Changing a minibinder against an NmrA-like protein

The target is NmrA-like family domain-containing protein 1 from Rotaria socialis, possibly a single domain of it.

Target sequence: MKPVIVVVGATDQQGGSVINALINSNKWTVRGLSRNISSEGSQKLIANGVQIISCNIDCFDECVEAFKDAYGVFAMTNYWECGMTKEYEQGMNMVNAAKQQGVRHFIWSSLPDTKAISTVV

Starting minibinder: MNLKEAVKLLKEKYPDFRILLAQQDKENVYIIAVDKDGNNYFLTKKRDDEEGDFEKIKVSDKEIGELKAEMAELQLEYGPEKYPMLAVAN

In silico complex, binder last:
């Protein structure tokens, strides 16, 4: 019975590396979250045997459902896609959902949007 | 110095860096950050050396994910009292 770690932001480069590192340690059951399971990033993780669940982190009730029975949550929000106010709201949705579900450890890390950075001179 | 003070110092010295994750142990502070050009950095500083600069190492996106996982696993396994973490929203 390995503890469940939920990974938010699973489908980008850093999220994939986090998931792989957690899986390779053999200490955790990893539950990845995706806004769009049909996306190429989500499908690659699913094809590699990673559990991926649909979740819109703008929606508190979806966060609550996604965090059911979770021991820990590792959340990466995308500041560059949503701006500072929306990133904060997403973070607060997740913190409150984690509290409601009794999650023992909540870790929140911002994600850079490298595409937006690379197009700004 | 503690984790909050180190994060504040980093923001003063590198105002264009976005801090992604920070953690301390007994001896050091560790910070993951990105600059305005999208370069990723792993920064360390000894807690008892308030006047010294951060040691700064450029790292890949893959290495950042691995570092984030290592930081997370230390807290998940040994507790937040031993390995405090701070997620800094900019």
């Amino acid at each position: 019975m390995k503890p469940v770690i939920v990974v938010v932001g699973a489908t980008d480069q850093q999220g994939g590396s986090v998931i792989n590192a957690l899986i390779n340690s053999n200490k955790w059951t990893v539950r990845g979250l995706s806004r769009n399971i049909s996306s190429e990033g989500s499908q690659k993780l699913i094809a590699n045997g990673v559990q991926i669940i649909s979740c819109n982190i703008d929606c508190f009730d979806e966060c609550v459902e996604a965090f059911k029975d979770a021991y820990g949550v590792f959340a990466m929000t995308n500041y560059w896609e949503c701006g500072m106010t929306k990133e904060y709201e997403q973070g607060m949705n997740m913190v409150n959902a984690a509290k409601q579900q009794g999650v023992r450890h909540f870790i929140w890390s911002s994600l850079p949007d490298t595409k937006a950075i690379s197009t700004v001179v | 110095m503690n984790l909050k003070e180190a994060v504040k110092l980093l923001k003063e010295k590198y105002p264009d860096f976005r801090i992604l994750l920070a953690q301390q142990d007994k001896e050091n502070v560790y910070i993951i950050a990105v600059d305005k050009d999208g370069n990723n950095y792993f920064l360390t500083k000894k807690r008892d050396d308030e006047e010294g600069d951060f040691e700064k190492i450029k790292v890949s996106d893959k290495e950042i994910g691995e570092l984030k996982a290592e930081m997370a696993e230390l807290q998940l396994e040994y507790g937040p009292e031993k390995y405090p973490m701070l997620a800094v929203a900019n």

Every structure and binding outcome here is computed, with no laboratory measurement behind it.

1. Q: In the starting binder, our first baseline, helix residue L76 rests against target I5, W28 and H105. In loops, A87 grazes target W108 and S109, and D37 makes no lasting contact. How do D37Y, L76A and A87V affect predicted binding? A: Very negatively. No reliable pose emerges. Alanine may leave leucine's hydrophobic site underfilled, though the changes cannot be separated.

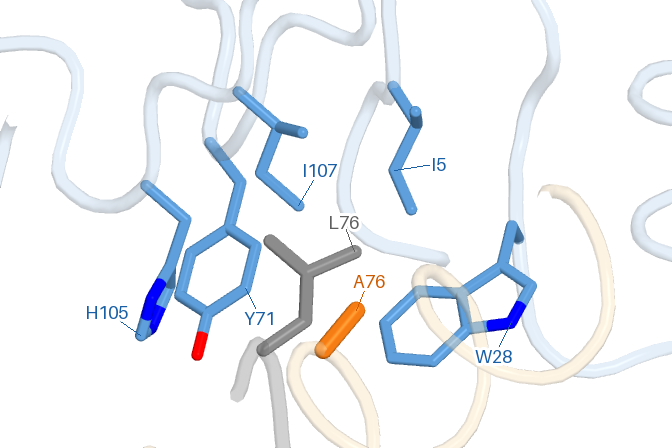
L76A by target I5, W28, Y71, H105 and I107, with the old side chain gray, the new orange and target residues blue. Each close-up shows one of several predicted models, with close polar atoms joined by dashes; the text goes by what most predictions agree on, which may be fewer bonds.

2. Q: Binder strand residue R18 lies against target Y79, salt-bridges E87 and hydrogen-bonds S110, while helix residue A72 meets target F74. Would R18V with A72I be worth keeping? A: No, predicted binding declines. The pose becomes uncertain. Valine lacks arginine's reach and charge, and isoleucine may crowd F74.

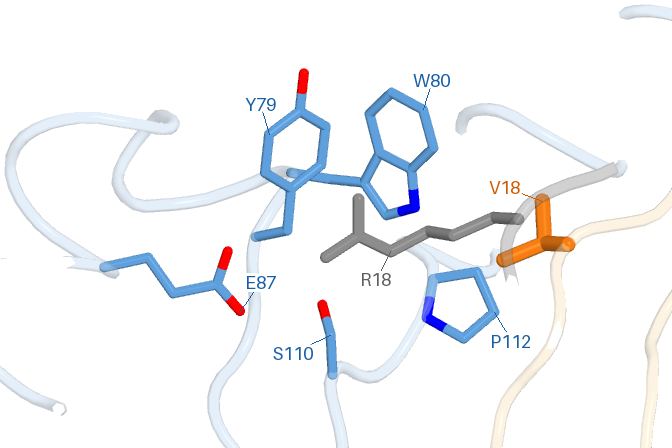
R18V with target Y79, W80, E87, S110 and P112.

3. Q: Binder D37 has no regular partner, and A72 touches target F74. Do D37F and A72E improve recognition? A: No, predicted recognition worsens sharply. The model cannot place the binder reliably, perhaps because glutamate buries a charge against the aromatic ring.

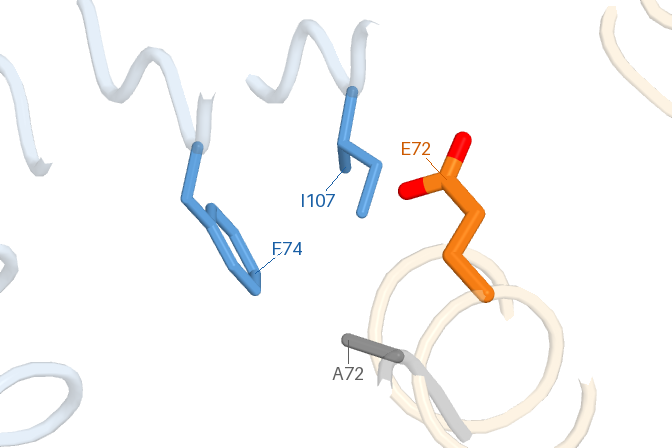
A72E beside target F74 and I107.

4. Q: Binder helix residues A69 and A72 contact target V18 and F74, respectively. Is the A69S, A72T variant stronger or weaker than the baseline? A: Much weaker, by prediction. No dependable pose remains. Both changes bring hydroxyls to a greasy surface and favor helix less than alanine does.

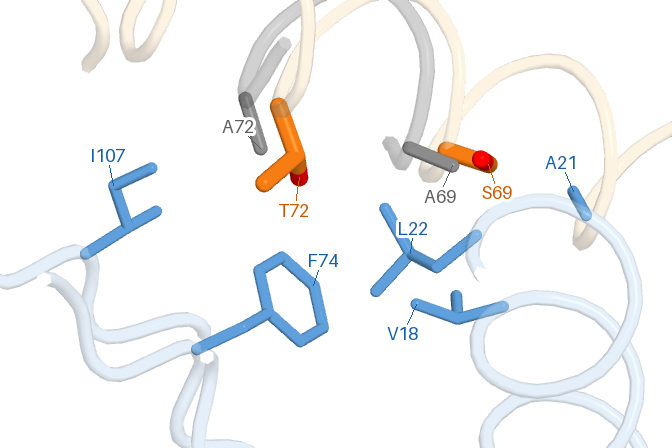
A69S and A72T near target V18, A21, L22, F74 and I107.

5. Q: Binder R18 pairs with target E87, helix residue Q75 brushes target H105 and I107, and L76 sits by target I5 and W28. What effect do R18E, Q75R and L76R have? A: A strongly negative one on modelled binding. The placement is unreliable. E18 could repel target E87, and R76 would bring charge into a hydrophobic site.

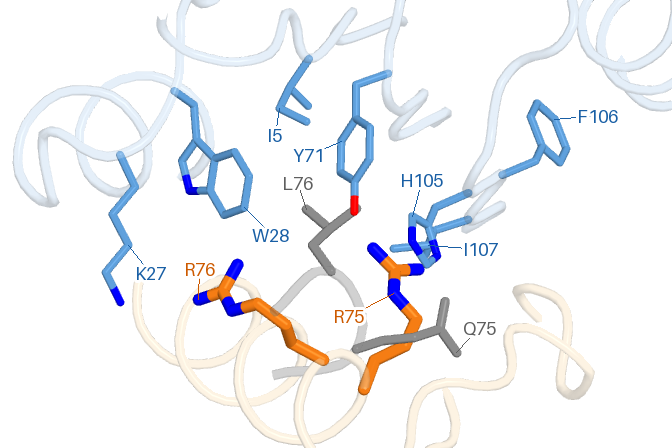
L76R and Q75R overlaid on the earlier pose, near target I5, W28, H105 and I107.

6. Q: Binder L20 bonds through its strand backbone to target S109, helix residue D61 touches target Q13, A87 skims target W108, and loop residue V88 has no stable contact. Are L20M, D61N, A87S and V88L worth adopting? A: Yes, predicted binding improves, making this the baseline. M20 keeps the backbone bond, and N61 hydrogen-bonds target Q13 and Q14. S87 and L88 both bond to the backbone of target W108, with L88 also nestling against W108, S109 and S110. Binder A89 gains contact with target F106. The anchored loop and new amide bonds plausibly share the credit.

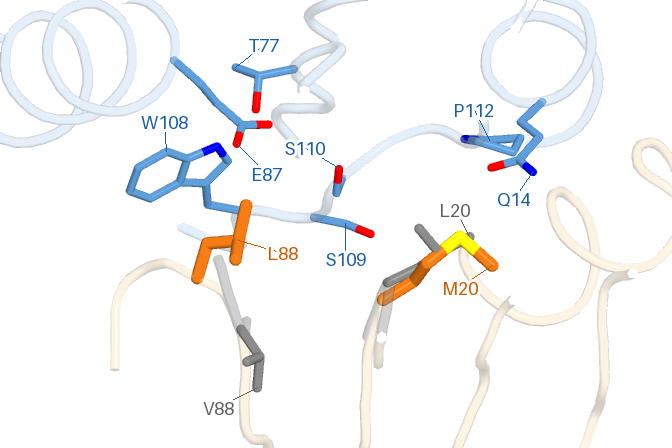
V88L and L20M with target Q14, W108, S109 and S110.

7. Q: Binder R18 touches target Y79, A69 meets target V18, helix residue E73 hydrogen-bonds target S25 and W28, and L88 holds target W108. Do R18S, A69L, E73L and L88E improve recognition? A: No, computed recognition is far worse. No convincing pose appears. Leucine cannot make E73's side-chain bonds, one of several possible causes.

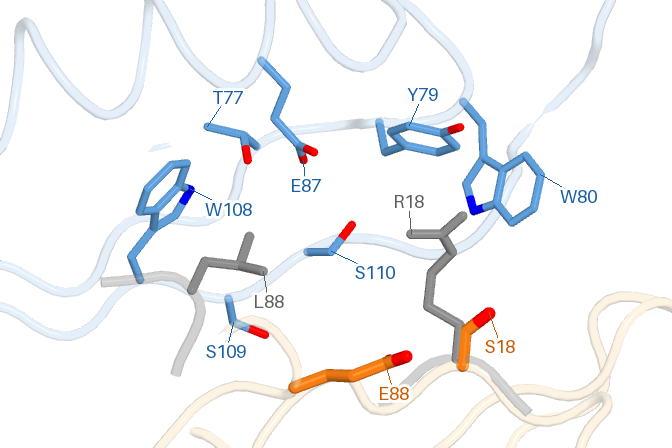
L88E and R18S superimposed on the earlier pose, near target Y79, E87, W108 and S110.

8. Q: Binder strand residue L21 leans on target F74, and L88 lies along target W108 to S110. Do L21Y and L88K make a stronger or weaker binder? A: A far weaker one is predicted. The pose is in doubt. Tyrosine may be too bulky beside F74, and lysine may be hard to bury.

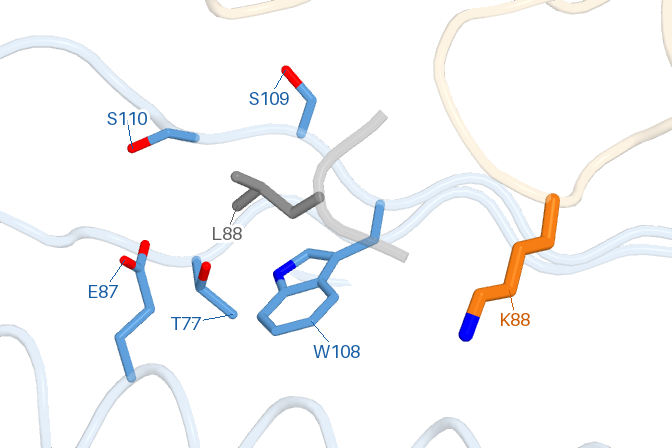
L88K placed on the earlier pose, with target T77, E87, W108, S109 and S110.

9. Q: Binder L21 and A72 touch target F74, A69 touches target V18, and loop residue A89 meets target F106 and W108. How do L21I, A69I, A72R and A89G affect binding? A: Very negatively, in the model. No trustworthy arrangement results. Replacing both helix alanines with larger residues may push the helix off the target.

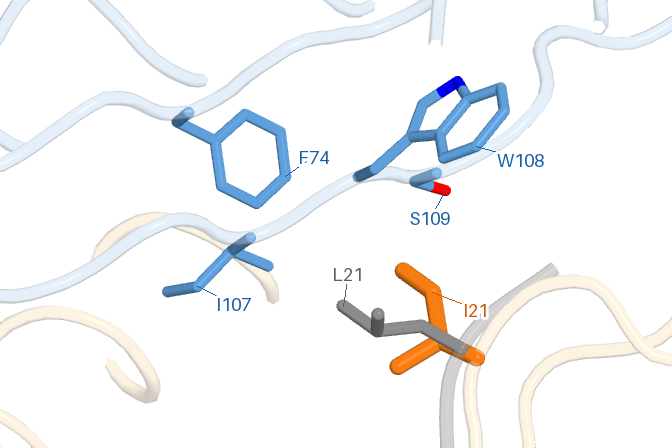
L21I overlaid on the earlier pose, near target F74, I107, W108 and S109.

10. Q: Binder N61 hydrogen-bonds target Q13 and Q14, and L88 shares a backbone bond with target W108. Would N61Q and L88T be worth keeping? A: Not especially; predicted binding barely changes, and the baseline stays. Q61 touches both glutamines but bonds only to Q14. T88 moves to target P112, and binder S87 and A89 lose some packing, while binder E66 gains a backbone bond with target S17. The loop's original grip therefore seems replaceable.

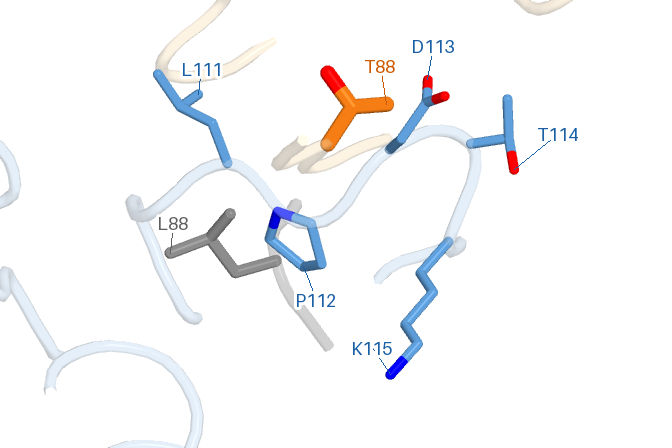
L88T near target L111, P112 and T114, with the old binder laid over the new pose.

11. Q: Binder M20 bonds to target S109. On the helix, I64 contacts target Q14, E66 grazes target S17, and Q75 meets target I107. Do M20L, I64Y, E66Y and Q75L improve recognition? A: No, predicted recognition falls steeply. The binder has no secure placement. Leucine served at position 20 originally, so the helix changes, especially two bulky tyrosines, are likelier causes.

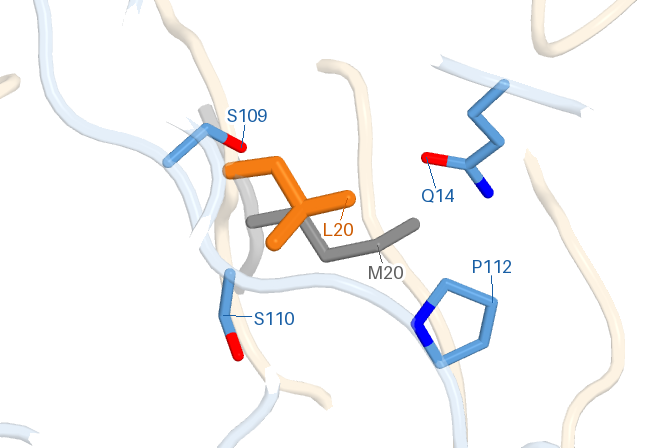
M20L superimposed on the earlier pose, with target Q14, S109, S110 and P112.

12. Q: Binder helix residue E77 salt-bridges target K27, and L88 rests on target W108 to S110. Is the E77R, L88E variant stronger or weaker? A: Weaker, by prediction. R77 still touches target K27 and W28 but puts like charges together. E88 only skims target L111, P112 and T114, and the loop loses packing. Since the T88 variant tolerates similar loop losses, the new charges may matter more.

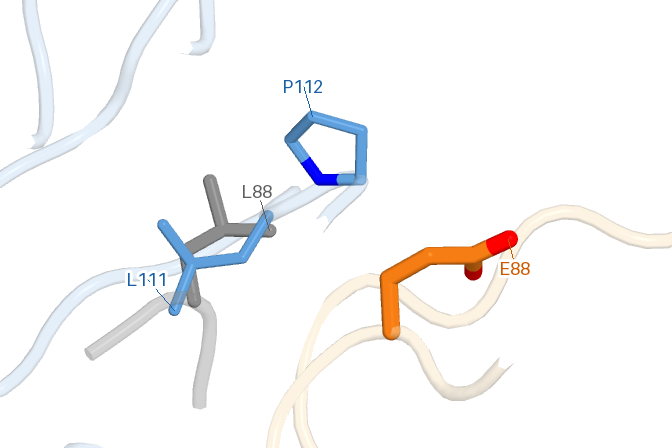
L88E near target L111 and P112, with the old binder laid over the new pose.

13. Q: Binder helix residue G65 just reaches target Q14, S17 and V18. In the loop, M85 touches target I107 and S87 bonds to target W108. What effect do G65W, M85D and S87W have? A: A strongly negative predicted effect. No credible pose is found. Tryptophan probably lacks room where glycine sat, and aspartate suits I107 poorly.

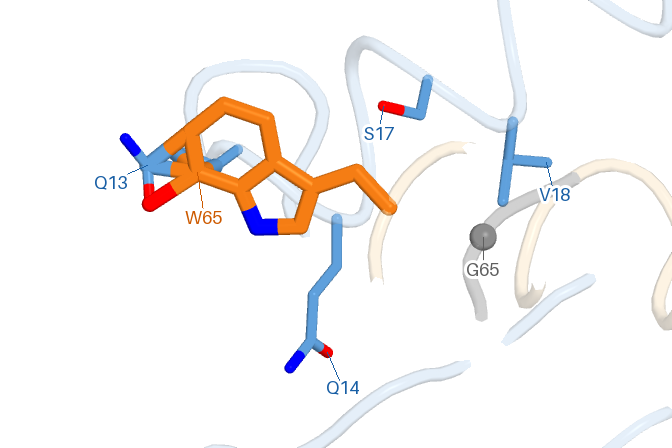
G65W facing target Q13, Q14, S17 and V18.

14. Q: Binder R18 meets target Y79, L21 meets target F74, and G65 lies close to target S17. Are R18M, L21I and G65N worth adopting? A: No, modelled binding declines greatly. The pose is unresolved. Lost charge, altered branching beside F74 or crowding at position 65 could each contribute.

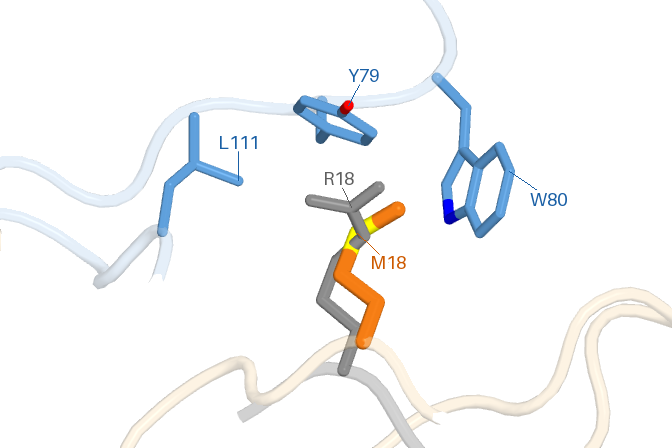
R18M with target Y79, W80 and L111.

15. Q: Binder A72 contacts target F74, and M85 contacts target I107. Do A72V and M85E improve recognition? A: No, predicted recognition worsens. V72 reaches both F74 and I107, but E85 loses steady contact and the pose shifts. Binder E81 gains a salt bridge to target R104, while L21 leaves target F74, and N61 and I64 lose interactions with target Q14. Valine may wedge the helix out of position.

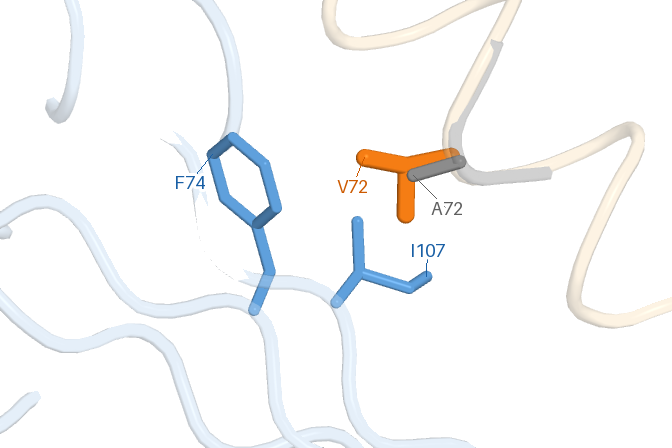
A72V against target F74 and I107.

16. Q: Binder helix residues L10 and L74 have no lasting target contact, and Q75 touches target I107. Do L10F, L74N and Q75E make a stronger or weaker binder? A: A stronger one is predicted, and it becomes the baseline. E75 hydrogen-bonds target H105 and lies against H105 and I107, while F10 and N74 stay out of contact. Binder L21, V34 and E66 gain contacts with target S109, P112 and S17, respectively. Carboxylate suits histidine, making E75 a plausible but unproven cause.

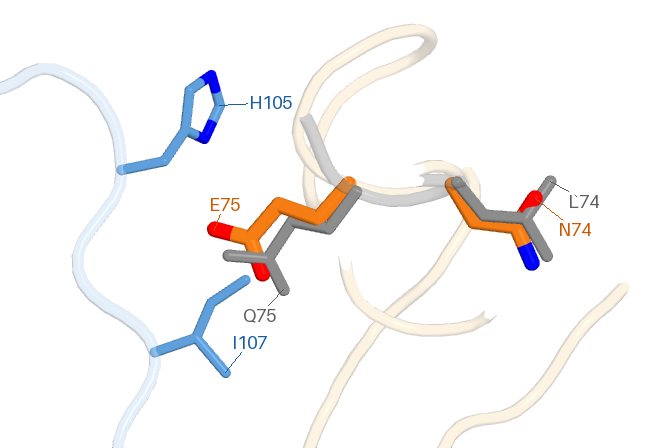
Q75E and L74N with target H105 and I107.

17. Q: Neither binder K46, on a strand, nor V59, in a loop, steadily touches the target. How do K46D and V59A affect binding? A: Very positively, by prediction, so both are kept. Neither new residue makes steady contact, so contacts do not explain the gain. An effect on the binder's own fold or charge is possible.

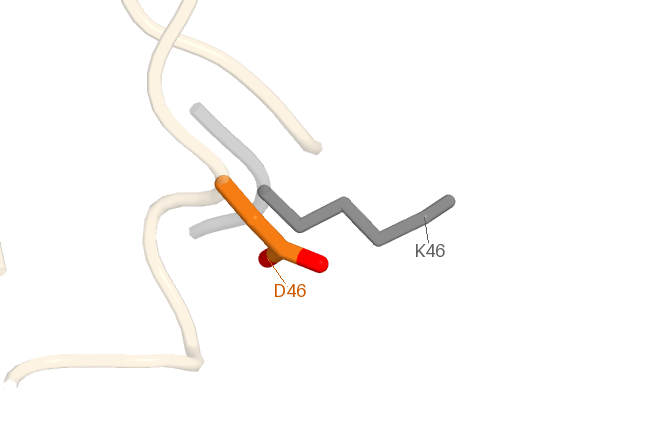
K46D, with no target residue near enough to draw.

The best design combines variants 6, 16 and 17, with a confidently modelled interface and far better predicted binding than the start.

Final minibinder: MNLKEAVKLFKEKYPDFRIMLAQQDKENVYIIAVDKDGNNYFLTKDRDDEEGDFEKIKASNKEIGELKAEMAENELEYGPEKYPMLSLAN

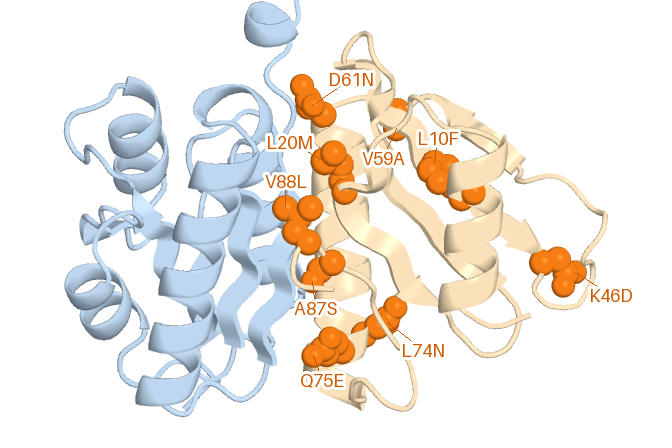
The final complex, with the target pale blue, the binder pale orange and side chains differing from the start as orange spheres.

The predictions favor a closely fitting helix, with small binder residues G65, A69 and A72 facing target S17, V18 and F74. Hydrophobic binder L21, L76 and M85 cover target F74, the I5/W28 site and I107, respectively.

Around these, they favor matched polar partners: binder R18 with target E87, N61 with Q13 and Q14, K68 with Q14 and S109, E73 with S25 and W28, E75 with H105, and E77 with K27. Binder M20, S87 and L88 add hydrogen bonds at target S109 and W108, though a variant with T88 fares about equally.

The predictions disfavor bulk at binder positions 65, 69 and 72, charge at 76, 85 or 88, replacing R18 or L21, and a positive charge facing target K27. Because every variant combines changes, these preferences are inferences about individual positions.